# Fitting a nanobody to a surface of loops and strand edges

How does a binder grip a surface that mixes charged side chains, aromatic rings and exposed backbone? Polar groups that give up water need new partners, while nonpolar groups need a close fit. That is the problem posed by this site on a DNA topoisomerase IB N-terminal domain-containing protein from Enhygromyxa salina.

Target sequence: MSPKRSRESSHALLLRNDPQLAAACAGLRYVNAEEPGLGRRRHRRGFGYYDESGVHIETAQIKQRINALAIPPAWTNVWICADARGHVQATGYDDRGRKQYTNHSDWVAVRDRAKFPKLD

Starting nanobody: EVQLVESGGGLVQAGGSLRLSCVASGIDFDLNTMAWYRQPPGNERDWVATITQSRPRYADSVKGRFTVSRDNAKNTLYLQMNSLEPEDTATYYCWDRVNIIWGQGTLVTVSS

In silico complex, binder last:
């Protein structure tokens, strides 16, 4: 007779009950995609990125972070977290109108730990 | 050319109400994420509210008092402001996240 499956892991419980604390424990800030952020506008030769005041972003470090997110070209209404430590780094709407998210890699790790606790 | 023009600001007593309008031209308004921001005198611009294709979101300081809405047939974004307080005094700006454009702002002054 196999043992009964264990209770929800401590990581899963924390994530469910206090996601802000779960993010903080991973060195992240729990963000709301409706808060101010960076924008993306399609141009003839790709994309330009803009701060919340509409100023074109020229800072190479910021552009490198955004490029590494690999935000799909098909997304519209793109929001990009201004904070590199935000648990969600970008949102947008796909070609079917569904809201999509690009998580911070450390947030993906938090969620994976909650799903697969014996690999921790 | 894409333009956003705010109106409806003015002087109002604490506890009063105002309705701000933002008329958009040169865009297909109904799919764009739009927002209201405000800049109190001598302070930085603060987020107030965002409306997407689905549901609106609000800053905690205005939740329950302010309502954002839009009329796509008129290409107009609205901000209904109720129970106004002196700390709501600011220049209010309309923002189009898709076109990366601001309006020129409308001043709201709330007196005690």
């Amino acid at each position: 007779m196999s043992p009964k499956r264990s209770r929800e892991s401590s990581h899963a419980l924390l994530l469910r009950n206090d996601p802000q604390l779960a993010a903080a424990c991973a060195g992240l800030r729990y963000v709301n995609a409706e808060e101010p952020g960076l924008g993306r506008r399609r141009h003839r030769r790709g994309f330009g990125y803009y701060d919340e005041s509409g100023v074109h972003i020229e800072t190479a470090q910021i552009k490198q972070r955004i490029n590494a997110l690999a935000i799909p070209p098909a997304w519209t209404n793109v929001w990009i977290c201004a904070d590199a430590r935000g648990h969600v780094q970008a949102t947008g709407y796909d070609d079917r109108g569904r809201k999509q998210y690009t998580n911070h890699s450390d947030w993906v790790a938090v969620r994976d730990r909650a799903k697969f606790p014996k690999l921790d | 050319e894409v333009q956003l023009v705010e109106s409806g600001g003015g002087l109002v007593q604490a506890g009063g109400s105002l309705r701000l309008s933002c008329v958009a031209s040169g865009i297909d308004f109904d799919l764009n994420t739009m927002a209201w921001y405000r800049q109190p005198p001598g302070n930085e611009r603060d987020w107030v509210a965002t409306i997407t294709q689905s549901r609106p979101r609000y800053a905690d300081s205005v939740k329950g008092r302010f309502t954002v809405s839009r009329d796509n047939a008129k290409n107009t974004l609205y901000l209904q402001m109720n129970s106004l307080e002196p700390e709501d005094t600011a220049t209010y700006y309309c923002w189009d996240r898709v076109n990366i454009i601001w309006g020129q702002g409308t001043l709201v002054t709330v007196s005690s």

Every structure and outcome here comes from computation, not measurement. Numbering runs sequentially along each chain, without an antibody numbering scheme. Each candidate is made from, and compared with, the best design so far, called the template. Mutations are always in the binder.

## CDR3 and its neighboring loops

What happens with W95T, R97L and V98Y together? In CDR3, Trp95 rests against target Glu52 and Gly54, Arg97 against target Trp79, and Val98 against target Asn77.

Prediction: Computed binding goes down, and the template stays. The model cannot place this candidate reliably, so no single mutation can be blamed.

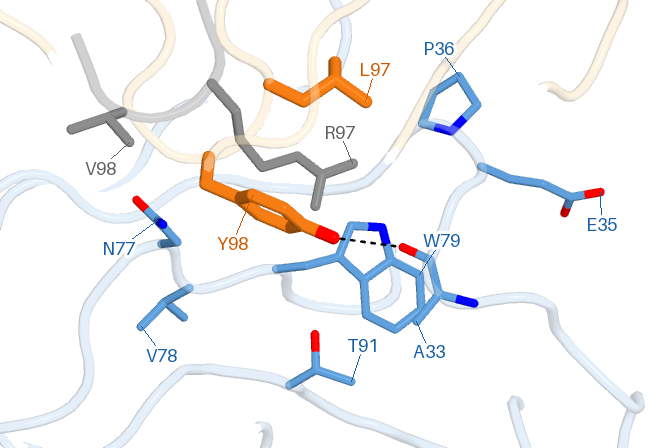
R97L and V98Y near target Asn77 and Trp79, with old side chains gray, new ones orange and target residues blue. Only one of the repeated predictions is pictured each time, with dashes for its possible hydrogen bonds; a bond that most other predictions lack is treated as absent in the text.

How about T33V, R57K, V98N and I100V? Thr33 in CDR1 hydrogen-bonds to target Asn77, which Val98 also touches. Arg57 in CDR2 lies against target Glu34, and Ile100 covers target Gly39, Tyr50 and Gly54.

Prediction: Predicted affinity increases greatly, and this becomes the template. Val33 bonds to target Asn77 through its backbone and packs against it and Tyr93. Asn98 hydrogen-bonds with the same asparagine, Val100 now meets target Gly39, Arg40, Arg41 and Tyr50, and Lys57 only grazes target Glu34. Better polar pairing around Asn77 may contribute, but the mutations share the credit.

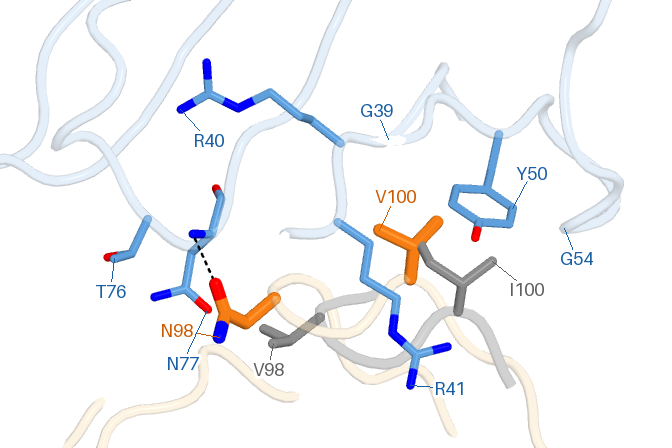
I100V and V98N beside target Gly39, Arg41, Tyr50 and Asn77.

Does charge matter in N99D? Asn99, in CDR3, only brushes target Arg41.

Prediction: The mutation is computed to be favorable and is kept. The backbones of Asp99 and Val100 now both hydrogen-bond to target Arg41. No salt bridge appears, though a negative charge near the arginine may help settle the loop.

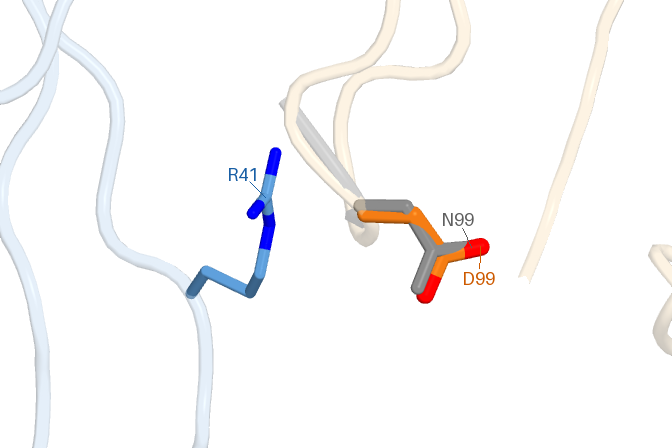
N99D beside target Arg41.

What do N32R, Q53R and R55K do? Asn32 in CDR1 grazes target Asn77, while Gln53 and Arg55 in CDR2 have no lasting contact.

Prediction: Computed binding goes up, and all three enter the template. Arg53 reaches the backbone of target Gly97, Arg32 still grazes target Asn77, and Lys55 stays free. Arginine's reach is a plausible reason, but contacts around target Glu34 also rearrange, including the loss of a salt bridge from binder Lys57.

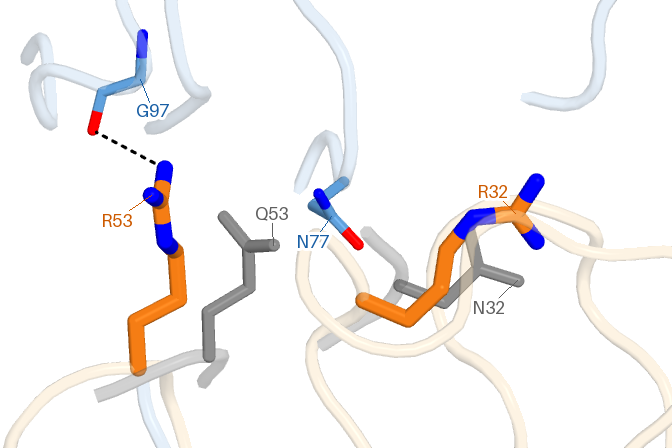
N32R and Q53R with target Asn77 and Gly97.

Now what of V33A, R53Q, D99G and V100I? Val33 sits against target Asn77 and Tyr93, and Arg53 bonds to target Gly97. Asp99 and Val100 bond to target Arg41, with Val100 also covering Gly39 and Tyr50.

Prediction: The set is expected to hurt badly and is dropped. No dependable binding geometry emerges. Alanine offers less packing surface and glycine may loosen CDR3, but neither is tested alone.

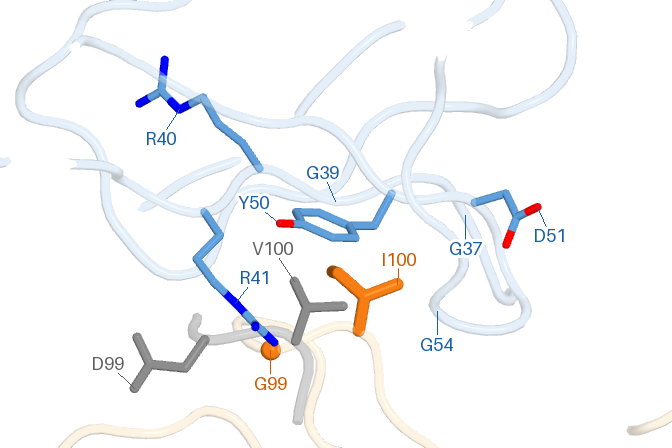
V100I and D99G near target Gly39, Arg41 and Tyr50.

## CDR1 and the surface around target Asn77

Can a ring replace a branched side chain in V33H? Val33 packs against target Asn77 and Tyr93 and bonds to the former through its backbone.

Prediction: The candidate is inferior by the score, so valine stays. His33 keeps those contacts, but elsewhere binder Thr50 and Arg97 lose their bonds to the backbone of target Glu34 and Ala33. The larger ring may shift the binder, at a cost that extra packing by binder Val100 and Trp102 does not repay.

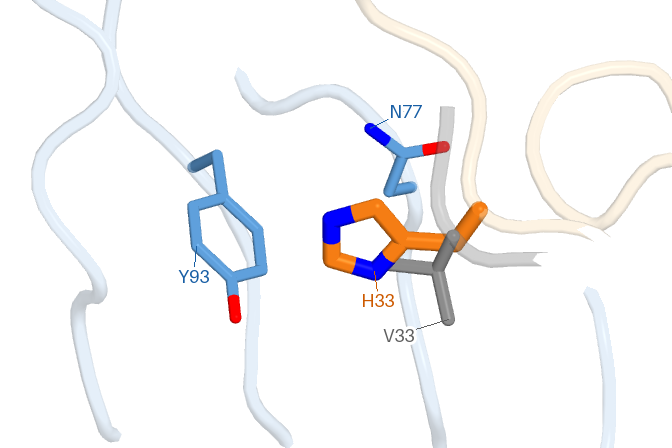
V33H against target Asn77 and Tyr93.

What follows from L31F, T50Y, R97K and D99Y? The backbones of Leu31 and Asp99 bond to target Asn77 and Arg41, respectively. Thr50 bonds to the backbone of target Glu34. Arg97 bonds to that of target Ala33 and lies along Asn77, Val78 and Trp79.

Prediction: Predicted affinity decreases sharply, leaving the template unchanged. The docking is uncertain, so crowding by the new rings and the loss of arginine's bonding group remain guesses.

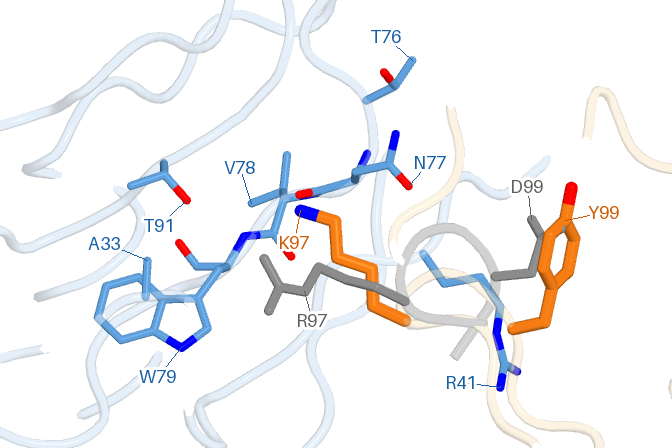
R97K and D99Y, laid onto the template's pose, near target Ala33, Arg41 and Trp79.

And L31M alone? Leu31, in CDR1, bonds to target Asn77 through its backbone.

Prediction: Computed binding is essentially unchanged, and leucine is retained. Met31 makes the same bond, which probably depends little on the side chain.

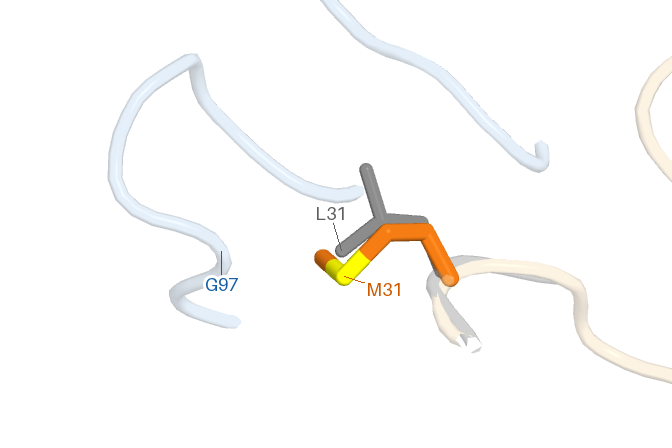
L31M with target Gly97.

Is R97Y a fair exchange? Arg97 stretches along target Asn77, Val78 and Trp79 and bonds to the backbone of target Ala33.

Prediction: The mutation is computed to be strongly unfavorable and is not kept. No trustworthy complex forms in the model. Arginine combines a flexible stalk for packing with a tip that donates hydrogen bonds, and a rigid ring probably cannot do both here.

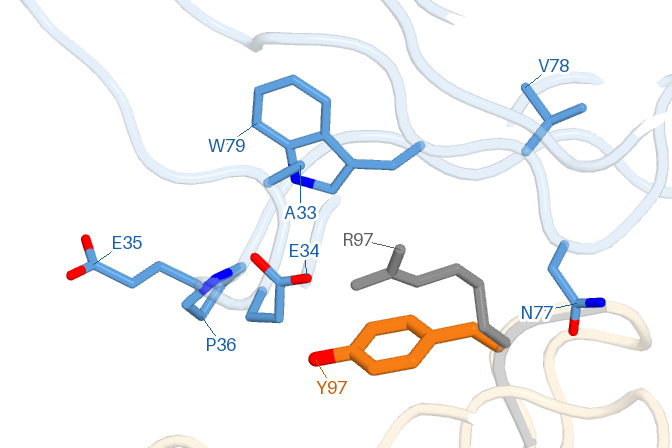
R97Y, laid onto the template's pose, near target Ala33, Asn77, Val78 and Trp79.

What if the loops become more hydrophobic, with L31F, R32Y, R53F and N98L? Leu31 and Asn98 bond to target Asn77, Arg32 skims it, and Arg53 bonds to target Gly97.

Prediction: Computed binding goes far down, and the template stands. The candidate's placement is unresolved. Phe53 and Leu98 lack side-chain donors for the target backbone, which may be part of the cause.

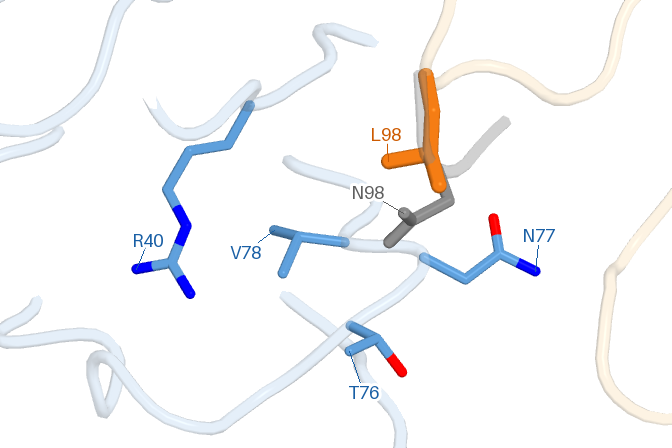
N98L near target Thr76, Asn77 and Val78.

How do R32D, R97L and I101Y fare? Arg32 and Ile101 only skim target Asn77 and Arg41, respectively, while Arg97 spans target Ala33 and Trp79.

Prediction: This candidate is far inferior by the score and is set aside. It has no reliable orientation. Losing Arg97 is a likely contributor, though the other mutations may matter too.

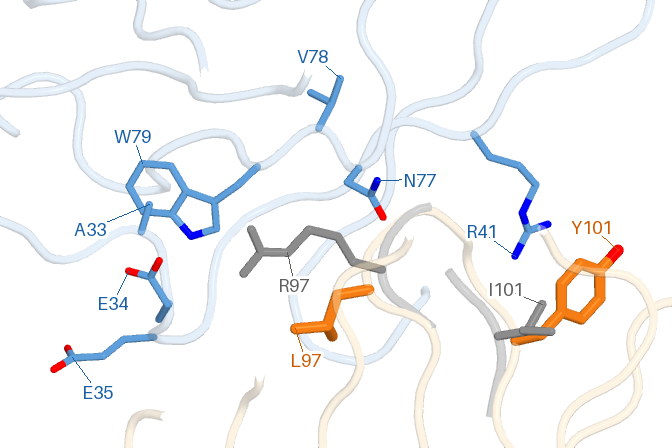
R97L and I101Y, laid onto the template's pose, near target Arg41 and Trp79.

What about V33T, R97A and V100E? Val33 meets target Asn77 and Tyr93, Arg97 lies along target Trp79, and Val100 covers target Gly39 and Tyr50 beside Arg41.

Prediction: These are expected to hurt greatly, and none is kept. The model settles on no clear complex. Alanine would leave a gap, and glutamate would put charge where valine packs, so either could be costly.

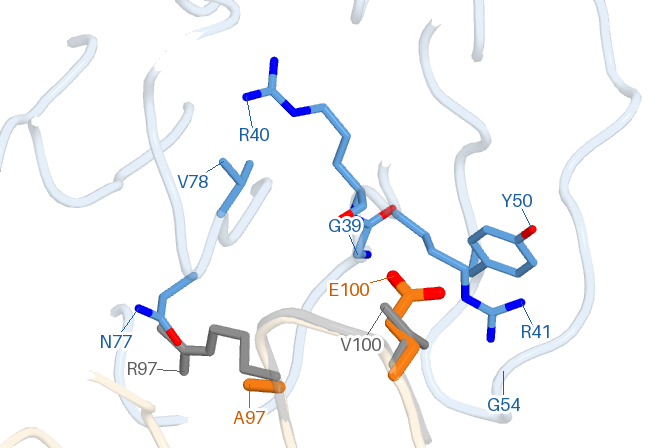
V100E and R97A, laid onto the template's pose, near target Gly39, Arg41, Tyr50 and Asn77.

Can aliphatic side chains serve in R32L, V33L and R97V? Arg32 and Val33 border target Asn77, Val33 also touches target Tyr93, and Arg97 bonds to target Ala33.

Prediction: Predicted affinity decreases steeply, so the template holds. With no credible pose, the cause is uncertain, although valine has neither the reach nor the donors of Arg97.

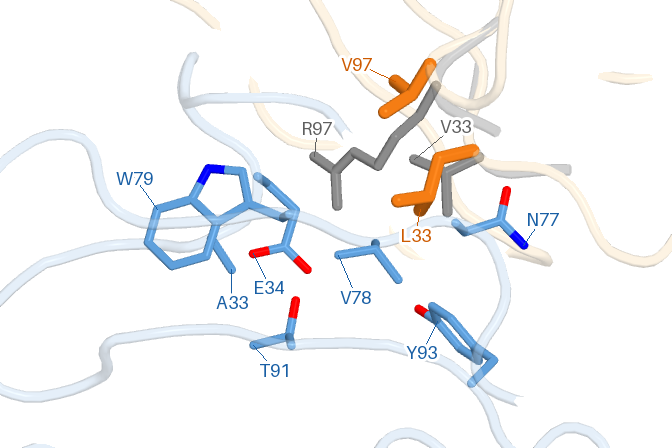
R97V and V33L, laid onto the template's pose, near target Ala33, Trp79 and Tyr93.

## CDR2 and the edges of the interface

What does P56T do? Pro56, in CDR2, makes no lasting contact with the target.

Prediction: The mutation is expected to help and joins the template. Thr56 also stays clear of the target, but neighboring Lys57 gains packing and a salt bridge with target Glu35. Removing proline's backbone constraint may let the lysine reposition.

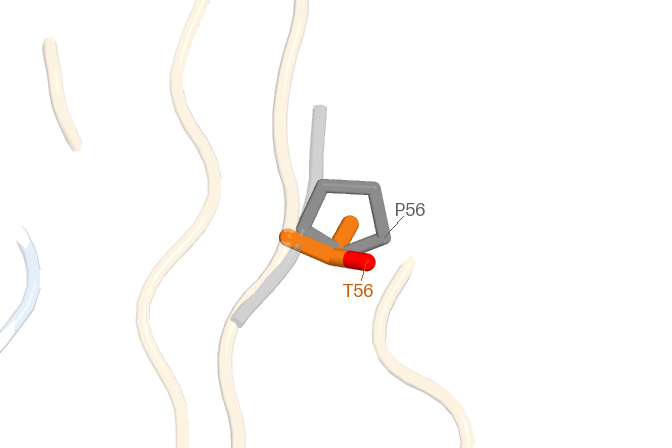
P56T, with no target residue close enough to draw.

How does L31F behave by itself? Leu31 still bonds to target Asn77 through its backbone.

Prediction: The candidate is about level by the score, and leucine stays. Phe31 preserves the bond, as methionine does, which suggests a tolerant position. Binder Arg53 loses its bond to target Gly97 without evident cost.

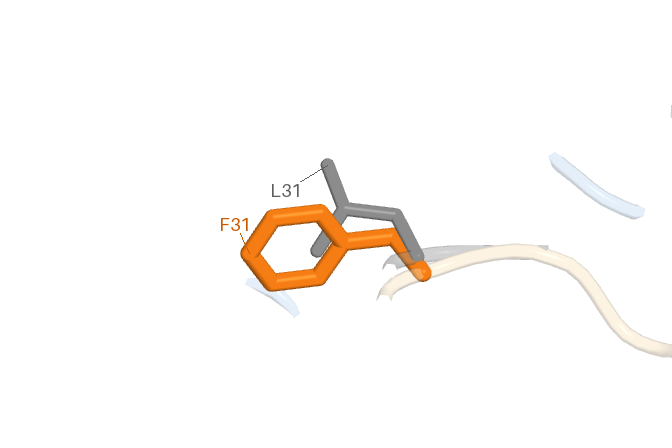
L31F, with no target residue close enough to draw.

Does K55R matter? Lys55 now lightly touches target Glu34.

Prediction: Computed binding holds steady, and lysine remains. Arg55 offers the same charge and the same glancing contact. The Arg53 bond again disappears, so it is probably dispensable.

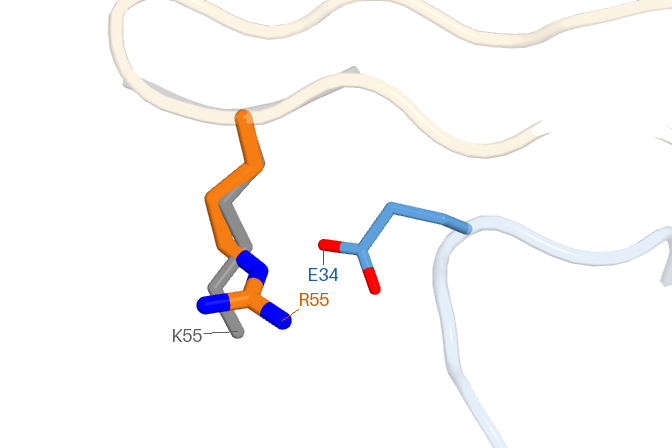
K55R near target Glu34.

What comes of T50R, N98S and V100L? Thr50 and Asn98 bond to the backbone of target Glu34 and Asn77, respectively, and Val100 fits against target Gly39, Arg41 and Tyr50.

Prediction: The combination is computed to be highly unfavorable and is discarded. Its position on the target is uncertain. Arginine and leucine may be too long and serine too short, but their effects cannot be separated.

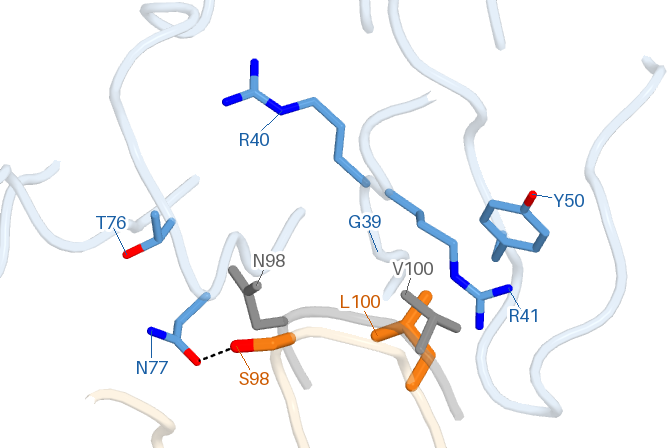
V100L and N98S near target Gly39, Arg41, Tyr50 and Asn77.

## The whole interface

The best design is the P56T candidate, which also carries N32R, T33V, Q53R, R55K, R57K, V98N, N99D and I100V. It is far superior to the start by the score, and its interface is modelled with confidence.

Final nanobody: EVQLVESGGGLVQAGGSLRLSCVASGIDFDLRVMAWYRQPPGNERDWVATITRSKTKYADSVKGRFTVSRDNAKNTLYLQMNSLEPEDTATYYCWDRNDVIWGQGTLVTVSS

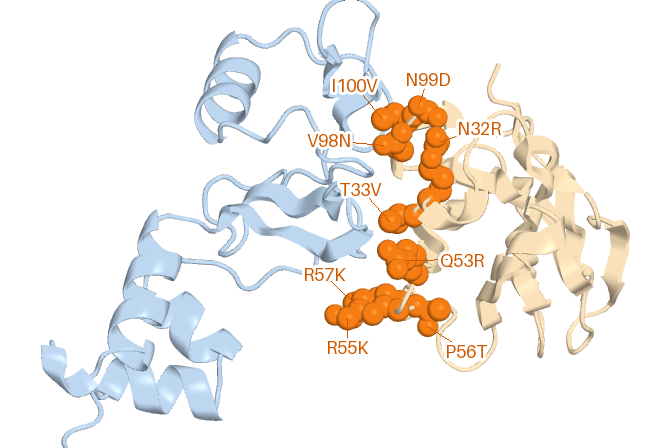
The final complex, target pale blue and binder pale orange, with side chains that differ from the start as orange spheres.

So what does this target want? The predictions favor surrounding target Asn77 with backbone bonds from binder positions 31 and 33, a compact valine at 33, and a hydrogen-bonding asparagine at 98. They favor arginine at binder position 97, linking the target's Ala33 backbone to the surface around Trp79. Beside target Arg41, they favor binder Asp99 and a small hydrophobic Val100, both bonding through their backbones.

Along target Glu34 to Pro36, the favored binder keeps Trp47 for packing, Thr50 for a backbone partner, and Lys57 for a salt bridge, with threonine in place of proline at 56. Binder positions 31 and 55 tolerate the swaps tried. The predictions argue against histidine at 33 and against replacing Arg97, though only tyrosine is tested there alone. Bulk at 50, lost polarity at 98, and extra size or charge at 100 also look risky, on the weaker evidence of combined mutations.